The target is an EfeO-type cupredoxin-like domain-containing protein from Gammaproteobacteria.

Target sequence: MKKMPLLIALLTCSLFDAHAAMDHSGHRGNGNAAMGGASCVRPQLSKMQPAHLSTVAPGSAFSFVVSNLDDPEQVSVQIKKQDVDVVSEFKDPFYVVKGKIPDSLHNTAARVDVKIDSKIPSCRAADGWLLKISEN

Starting minibinder: SSLPDWAYRDLRRLARFILREGGLSRRVVRTLREMERAVRRGASERRIRRYIRRLRREGLPEEYVQFFEALL

This is the structural model for those sequences.
């Protein structure tokens, strides 16, 4: 039962390439020139899997890439207001963050809500994407 | 209370996606455009929920209603 309206997954793969290119700034914002967390390039999410607006089963794996992340402990994920454990792996120069859709979620739409918390306000980020969780 | 900036962004993006897909009654299209404009002006979560309930009553497919609700 393939719904043509859900081809948005193809669009999401292409829609953020201009913003996700990371070369778009030409490094104009490097005024602090600090590395190691004192200055901040705001963390950004990309490569969310499964794709935005797709249908997945409860317990399915999800993943995303985070750029400009100083400390992977800063990442938290909620789905339907439930905290979801994640593991982070450094894949120079990015982190890959992985988790599972809670088994308790069935036949519902949900956002994978990602927060990156930091004591420095300009280093905070919040983002996410939508999934339909099947009955199973 | 007001929603975070990403929610307003994503609500508008979903509304525009649904409008581009087509296949909606004139009434649903009108209400969806009204909601998109209200979101652009920073409407409260409560007002956005009223629009979503109205869209459901007017026949917006339930899958789309659930996606809107997931952004709130």
């Amino acid at each position: 039962m393939k719904k043509m309206p859900l081809l948005i997954a193809l669009l999401t793969c292409s829609l953020f390439d201009a913003h996700a290119a990371m070369d778009h700034s030409g490094h104009r914002g490097n005024g602090n020139a600090a590395m190691g967390g004192a200055s901040c390039v705001r963390p950004q999410l990309s490569k969310m899997q499964p794709a935005h607006l797709s249908t997945v089963a409860p317990g399915s794996a999800f993943s995303f890439v985070v750029s400009n992340l100083d400390d992977p402990e800063q990442v938290s994920v909620q789905i339907k207001k439930q905290d979801v454990d994640v593991v982070s792996e450094f894949k120079d120069p990015f982190y890959v963050v992985k988790g599972k859709i809670p088994d308790s979620l069935h036949n519902t739409a949900a956002r994978v809500d990602v927060k990156i918390d930091s004591k420095i306000p300009s280093c905070r980020a919040a983002d996410g994407w939508l999934l339909k969780i099947s009955e199973n | 209370s007001s929603l975070p900036d990403w929610a307003y962004r994503d609500l508008r993006r979903l509304a525009r996606f649904i409008l581009r897909e087509g296949g909606l009654s004139r009434r649903v299209v009108r209400t969806l455009r009204e909601m998109e404009r209200a979101v652009r002006r920073g409407a409260s979560e409560r007002r956005i929920r009223r629009y979503i309930r109205r869209l459901r009553r007017e026949g917006l497919p339930e899958e789309y209603v659930q996606f809107f609700e997931a952004l709130l």

Every structure and effect on binding described here is a computed estimate, and none has been measured.

The first step is p.Arg9Phe + p.Arg13Ile + p.Glu21Ile, and the variant is predicted to bind worse than the starting design. In binder helix 1, Phe9 lies against target Arg111, removing a clash of like charges but giving up Arg9's salt bridge to target Asp127. Ile13 reaches target Leu130, while position 21 stays out of contact. The binder shifts, and its Trp6, Ala70 and Leu71 lose their partners, which the new contacts apparently cannot offset. The start remains the incumbent, the best design so far.

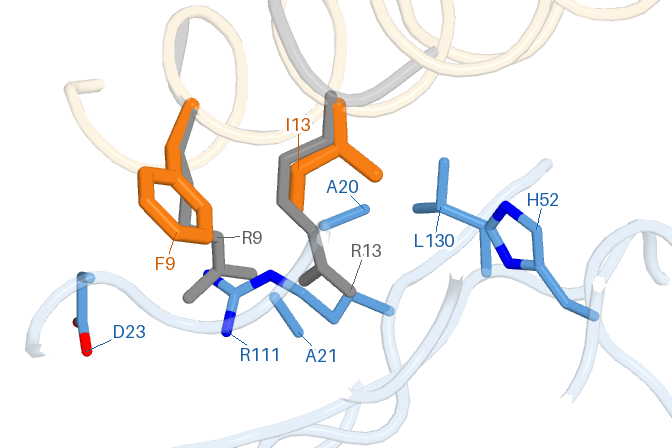
p.Arg9Phe and p.Arg13Ile near target His52, Arg111 and Leu130, with the old binder laid onto the new pose, old side chains gray, new ones orange and target residues blue. These views use one predicted model apiece and draw its polar contacts as dashes; some don't hold up in repeat predictions, and the text doesn't count them.

Next, p.Arg9Lys + p.Phe17Pro + p.Phe67Met yields a binder expected to grip less firmly than the incumbent. Phe67, in binder helix 4, rests on target Leu53, Ala109, Leu130, Leu131 and Lys132; the slimmer methionine misses Leu53 and Leu131. Lys9 loses the bridge to target Asp127, and proline may strain helix 1. Any of these could outweigh a new salt bridge from binder Glu63 to target Lys132.

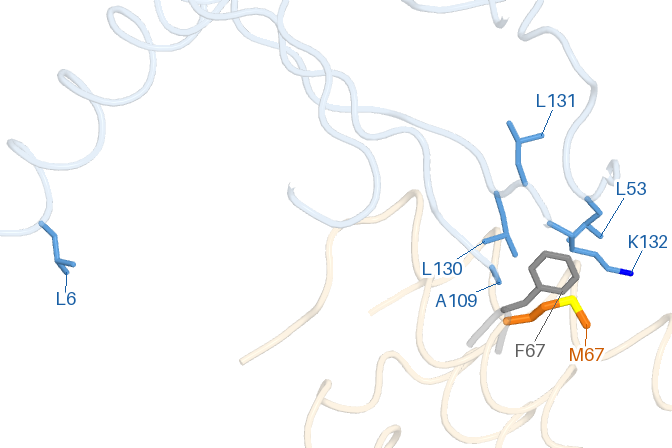
p.Phe67Met beside target Leu53, Ala109, Leu130, Leu131 and Lys132.

It seems from the prediction that p.Arg13Lys + p.Glu63Leu + p.Phe67Ile is very unfavorable to binding. The variant cannot be placed reliably on the target. Binder positions 13 and 63 have little or no contact to lose, so suspicion falls on isoleucine, a short, branched substitute for the broad Phe67 ring.

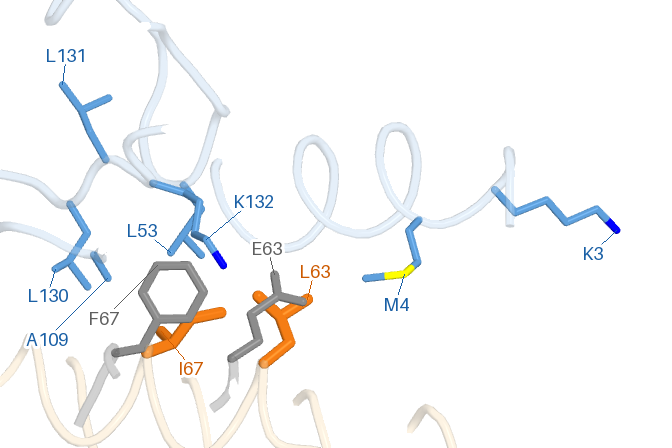
p.Phe67Ile and p.Glu63Leu with target Leu53, Leu130 and Lys132.

p.Glu63Asp: a better binder, by prediction. Glu63 in binder helix 4 has no lasting partner, whereas Asp63 forms a salt bridge with target Lys132. The charge is the same, so the shorter side chain probably holds its carboxylate in a more useful place. This variant becomes the incumbent.

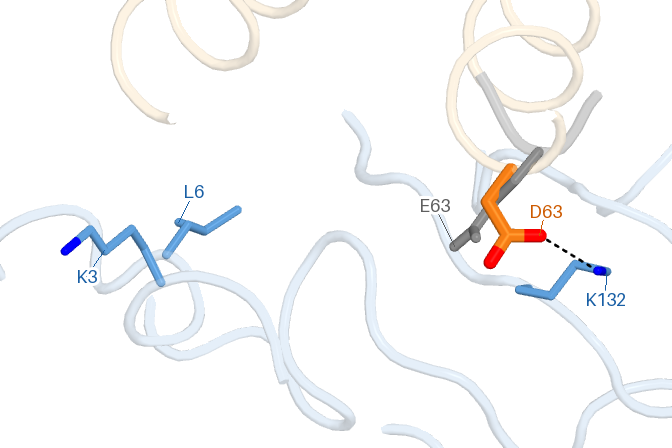
p.Glu63Asp near target Lys132.

Here p.Asp63Ser is examined, and predicted binding is diminished by it. Serine is small and polar but uncharged; the bridge to target Lys132 disappears and the binder moves. This suggests that a short side chain needs the charge as well, and Asp63 stays.

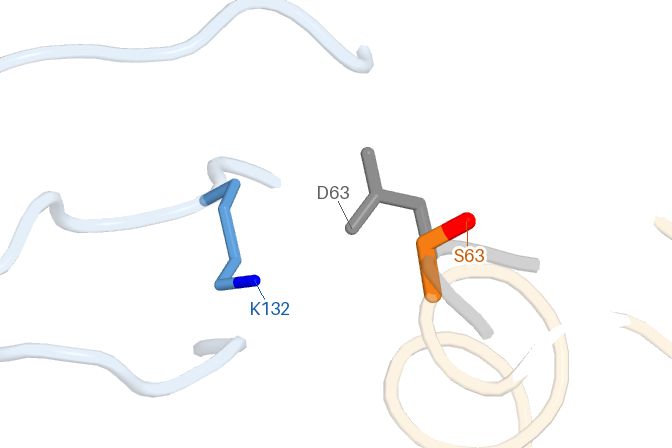
p.Asp63Ser and target Lys132.

The p.Asp10Glu + p.Glu21Asp + p.Tyr64Arg variant looks, in the model, like a worse binder than the incumbent. Glu10 in helix 1 preserves Asp10's salt bridge to target Arg111, and binder positions 21 and 64 make no steady contact before or after. Yet the binder shifts, and its Asp63 parts from target Lys132. Keeping one charge pair may come at the expense of another.

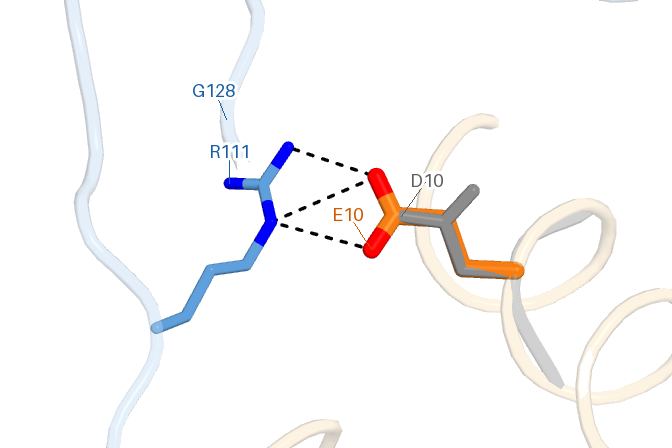
p.Asp10Glu by target Arg111 and Gly128, with the old binder laid onto the new pose.

So here's the deal with p.Leu14Ser + p.Glu21Arg + p.Ala70Tyr: it is predicted to bind far worse. No dependable complex emerges. In the incumbent, binder Leu14 meets target Leu53, and Ala70 in helix 4 sits against target Ala110. Serine removes hydrophobic surface and tyrosine adds bulk at a close approach, so either could be responsible.

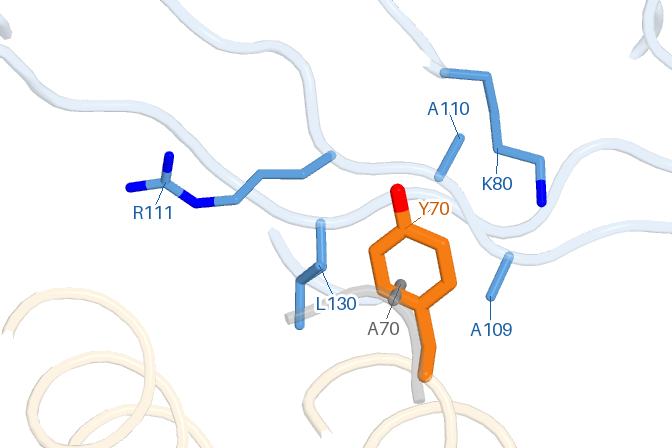
p.Ala70Tyr with target Ala109, Ala110, Arg111 and Leu130.

p.Ala15Ile + p.Gln66Arg + p.Phe67Ile yields a binder with a much weaker computed grip and no trustworthy placement. Binder Ala15 has no steady partner, while Gln66 only grazes target Ala109 and Lys132. Arginine there might repel the lysine, and the Phe67 ring is again missing from its hydrophobic patch.

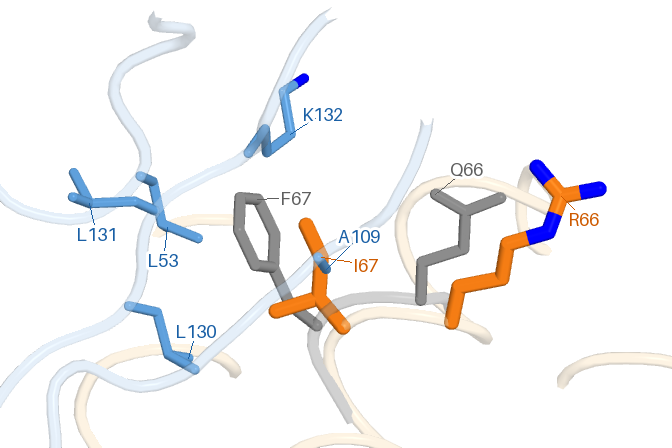
p.Phe67Ile and p.Gln66Arg near target Ala109, Leu130 and Lys132.

It seems that p.Phe17His + p.Phe67Ser is strongly unfavorable to predicted binding. The model finds no convincing way to seat it. Both binder phenylalanines touch target Leu53 in the incumbent, and both give way to more polar residues. Serine in particular could cover little of the surface under Phe67.

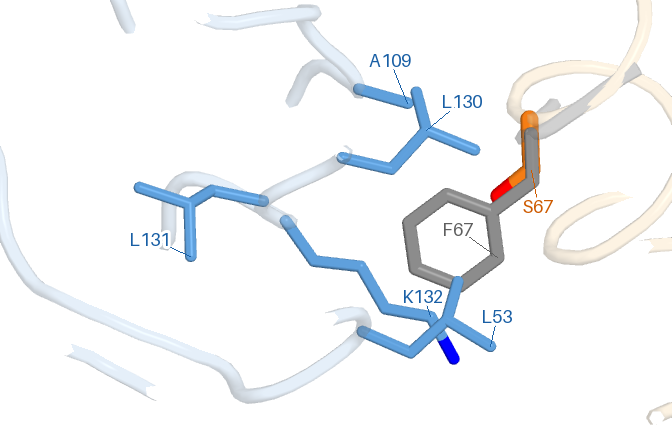
p.Phe67Ser with target Leu53, Ala109, Leu130, Leu131 and Lys132.

p.Pro4Glu + p.Arg13Lys: a better binder, as modelled. Neither binder position 4, in the loop before helix 1, nor position 13, within that helix, holds a steady target contact before or after. The contacts therefore do not explain the gain, and neither change can claim it alone. Both pass into the new incumbent.

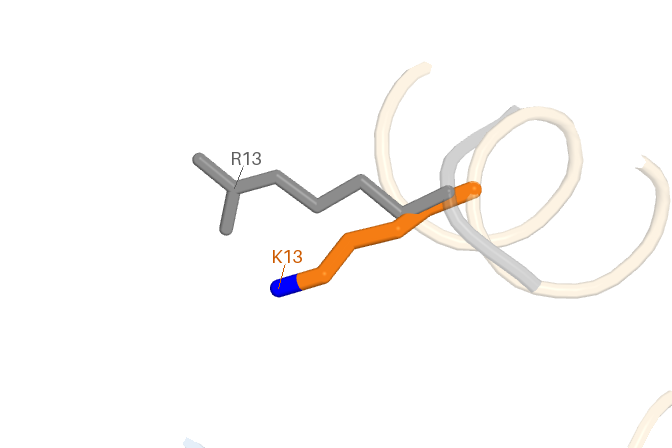
p.Arg13Lys, with no target residue close enough to be drawn.

Here p.Arg9Ile + p.Phe67Leu is examined, and computed binding is greatly diminished. Ile9 escapes the like charge of target Arg111 but finds no partner. Leu67 keeps target Leu53, Ala109 and Leu130 while losing Leu131 and Lys132, and the binder shifts. Hydrophobicity alone appears insufficient at position 67, though the other change may contribute.

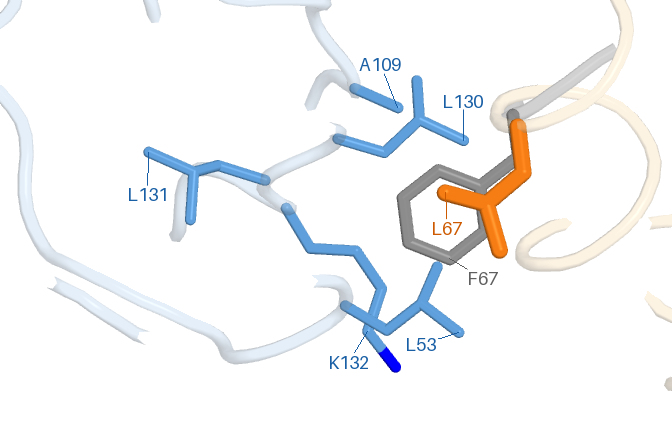
p.Phe67Leu against target Leu53, Ala109, Leu130, Leu131 and Lys132.

The p.Ala70Lys variant looks like a far worse binder in the prediction. This single change leaves the binder without a reliable position on the target. Ala70's methyl group nestles against target Ala109 and Ala110, where a long, charged side chain probably has no room.

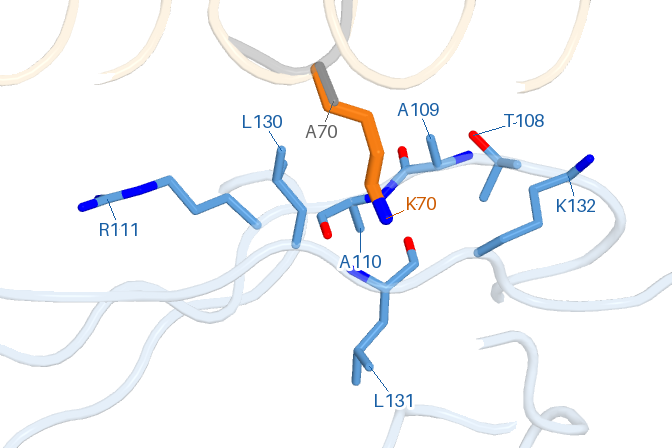
p.Ala70Lys near target Ala109, Ala110 and Arg111, with the variant laid onto the earlier design's pose.

As for p.Phe17Trp + p.Ala70Tyr, it is expected to bind far worse. Again no credible complex forms. Both changes enlarge binder residues already in contact, Phe17 with target Leu53 and Ala70 with target Ala109 and Ala110. Crowding at position 70 would agree with the lysine result, although tryptophan may add to it.

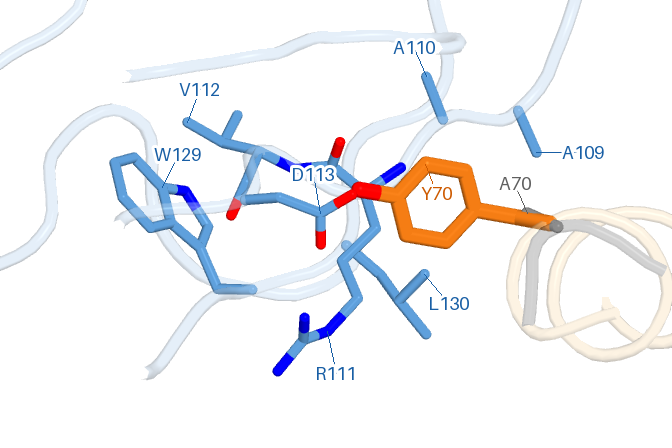
p.Ala70Tyr near target Ala109, Ala110 and Leu130, with the variant laid onto the earlier design's pose.

p.Phe17Glu + p.Val29Gln + p.Glu58His yields a binder predicted to grip more firmly than the incumbent. Position 17 trades its packing against target Leu53 for a hydrogen bond to neighboring His52. Binder Leu14 gains target Leu130, while Gln66 loses a hydrogen bond to target Lys132. Positions 29 and 58, in helices 2 and 3, remain out of contact. A polar partner plausibly suits the histidine's loop, but the credit belongs to the set, which is carried forward whole.

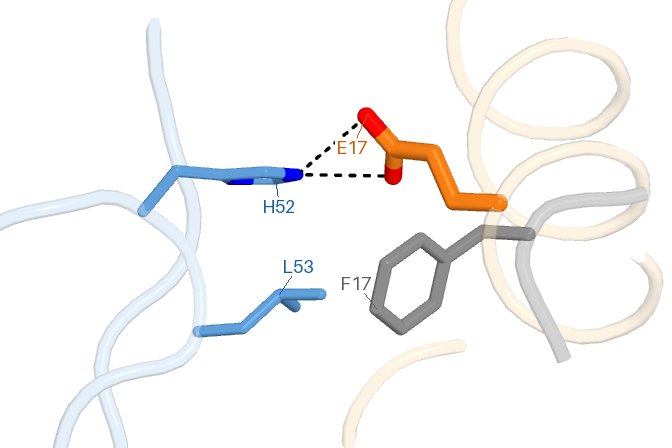
p.Phe17Glu beside target His52 and Leu53.

It seems that p.Trp6Glu + p.Glu17Phe + p.Asp63Gln, placed in the incumbent, is highly unfavorable to modelled binding. Binder Trp6 lies against target Arg111; glutamate, despite its complementary charge, touches Ala126 instead. Phe17 returns to target Leu53 at the cost of the His52 bond, and neutral Gln63 drops the Lys132 bridge. The binder shifts, also separating its Leu14 from Leu130 and its Ala70 from Ala110. The losses probably add up.

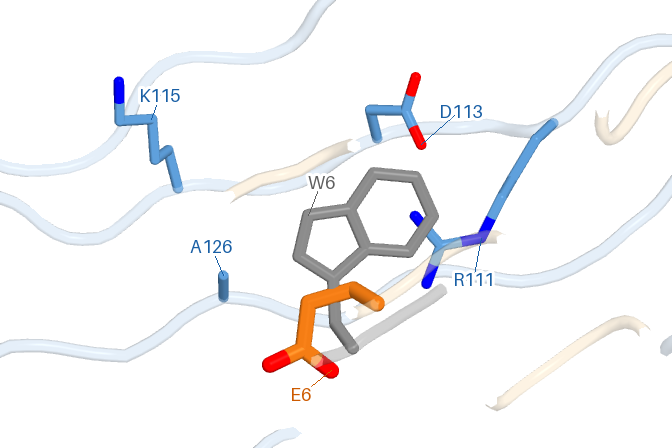
p.Trp6Glu with target Arg111, Asp113, Lys115 and Ala126.

p.Asp10Glu: a worse binder, according to the model. Now tested alone, the longer acid leaves target Arg111 and hydrogen-bonds to His52. In the shifted complex, binder Glu4 takes over Arg111 but comes near the like-charged target Asp113, while binder Glu17 loses His52 and Leu14 loses Leu130. Both Glu10 variants move the binder, suggesting that aspartate's length helps keep the interface aligned.

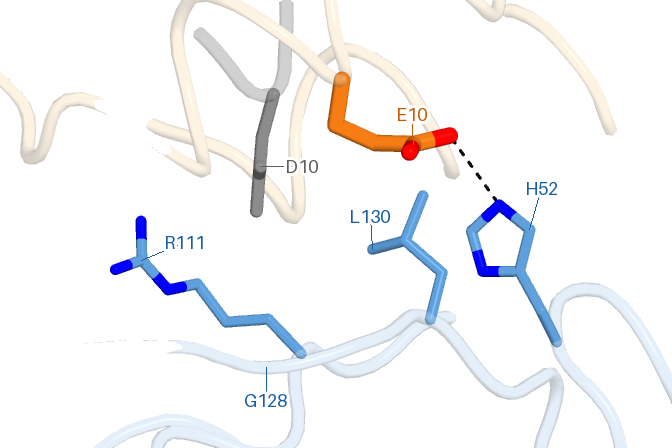
p.Asp10Glu with target His52, Arg111, Gly128 and Leu130.

Here p.Leu14Arg + p.Phe67Tyr is examined, and predicted binding is sharply diminished. The binder's placement becomes uncertain. Leu14 and Phe67 both cover target Leu53 and Leu130, so the changes bring a charge and a hydroxyl to the same nonpolar patch. Burying either could be costly, and this step cannot separate them.

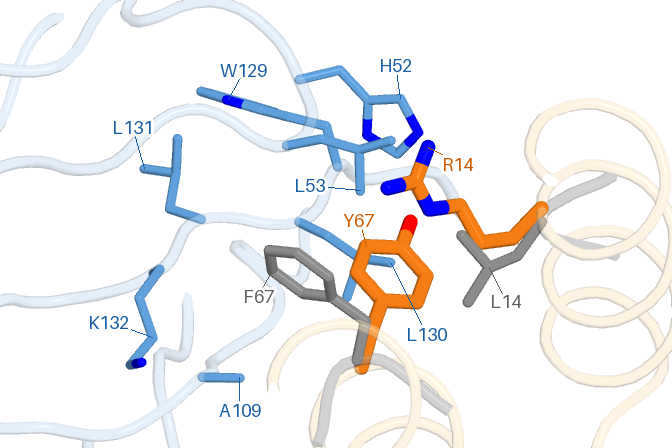
p.Leu14Arg and p.Phe67Tyr near target Leu53 and Leu130, with the variant laid onto the earlier design's pose.

The best design overall carries p.Pro4Glu + p.Arg13Lys + p.Phe17Glu + p.Val29Gln + p.Glu58His + p.Glu63Asp. It is predicted to bind far better than the start, with a confidently modelled interface.

Final sequence: SSLEDWAYRDLRKLAREILREGGLSRRVQRTLREMERAVRRGASERRIRRYIRRLRRHGLPEDYVQFFEALL

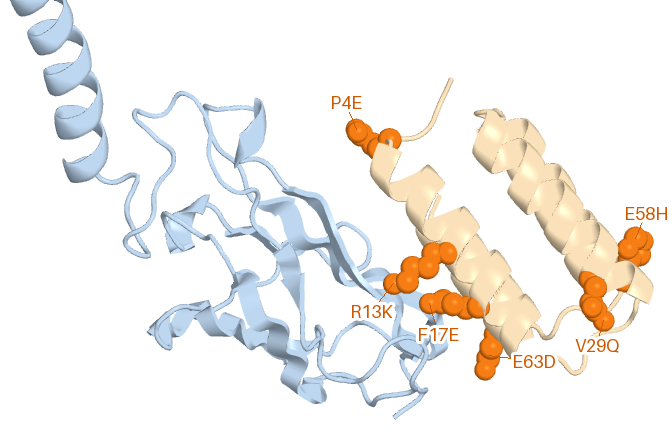
The whole final complex, with the target pale blue, the binder pale orange and side chains that differ from the start as orange spheres.

The predictions favor a binder whose helices 1 and 4 cover the target's hydrophobic patch around Leu53, Ala109 and Leu130. Binder Phe67 spans it, supported by Leu14 and Leu71. Every variant replacing Phe67 fares worse, though always alongside other changes. Position 70 is best kept small, as alanine, against target Ala109 and Ala110.

Around that core, the predictions favor short acids: binder Asp10 for target Arg111 and Asp63 for target Lys132, each outperforming glutamate. Binder Glu17 offers a hydrogen bond to target His52, Trp6 lies against Arg111, and Arg9 pairs with Asp127 despite the nearby positive charge, although their individual contributions are untested. The things to avoid are bulk at position 70, a longer or neutral side chain at 63, a longer acid at 10, and probably polar residues at 14 or any replacement of the ring at 67.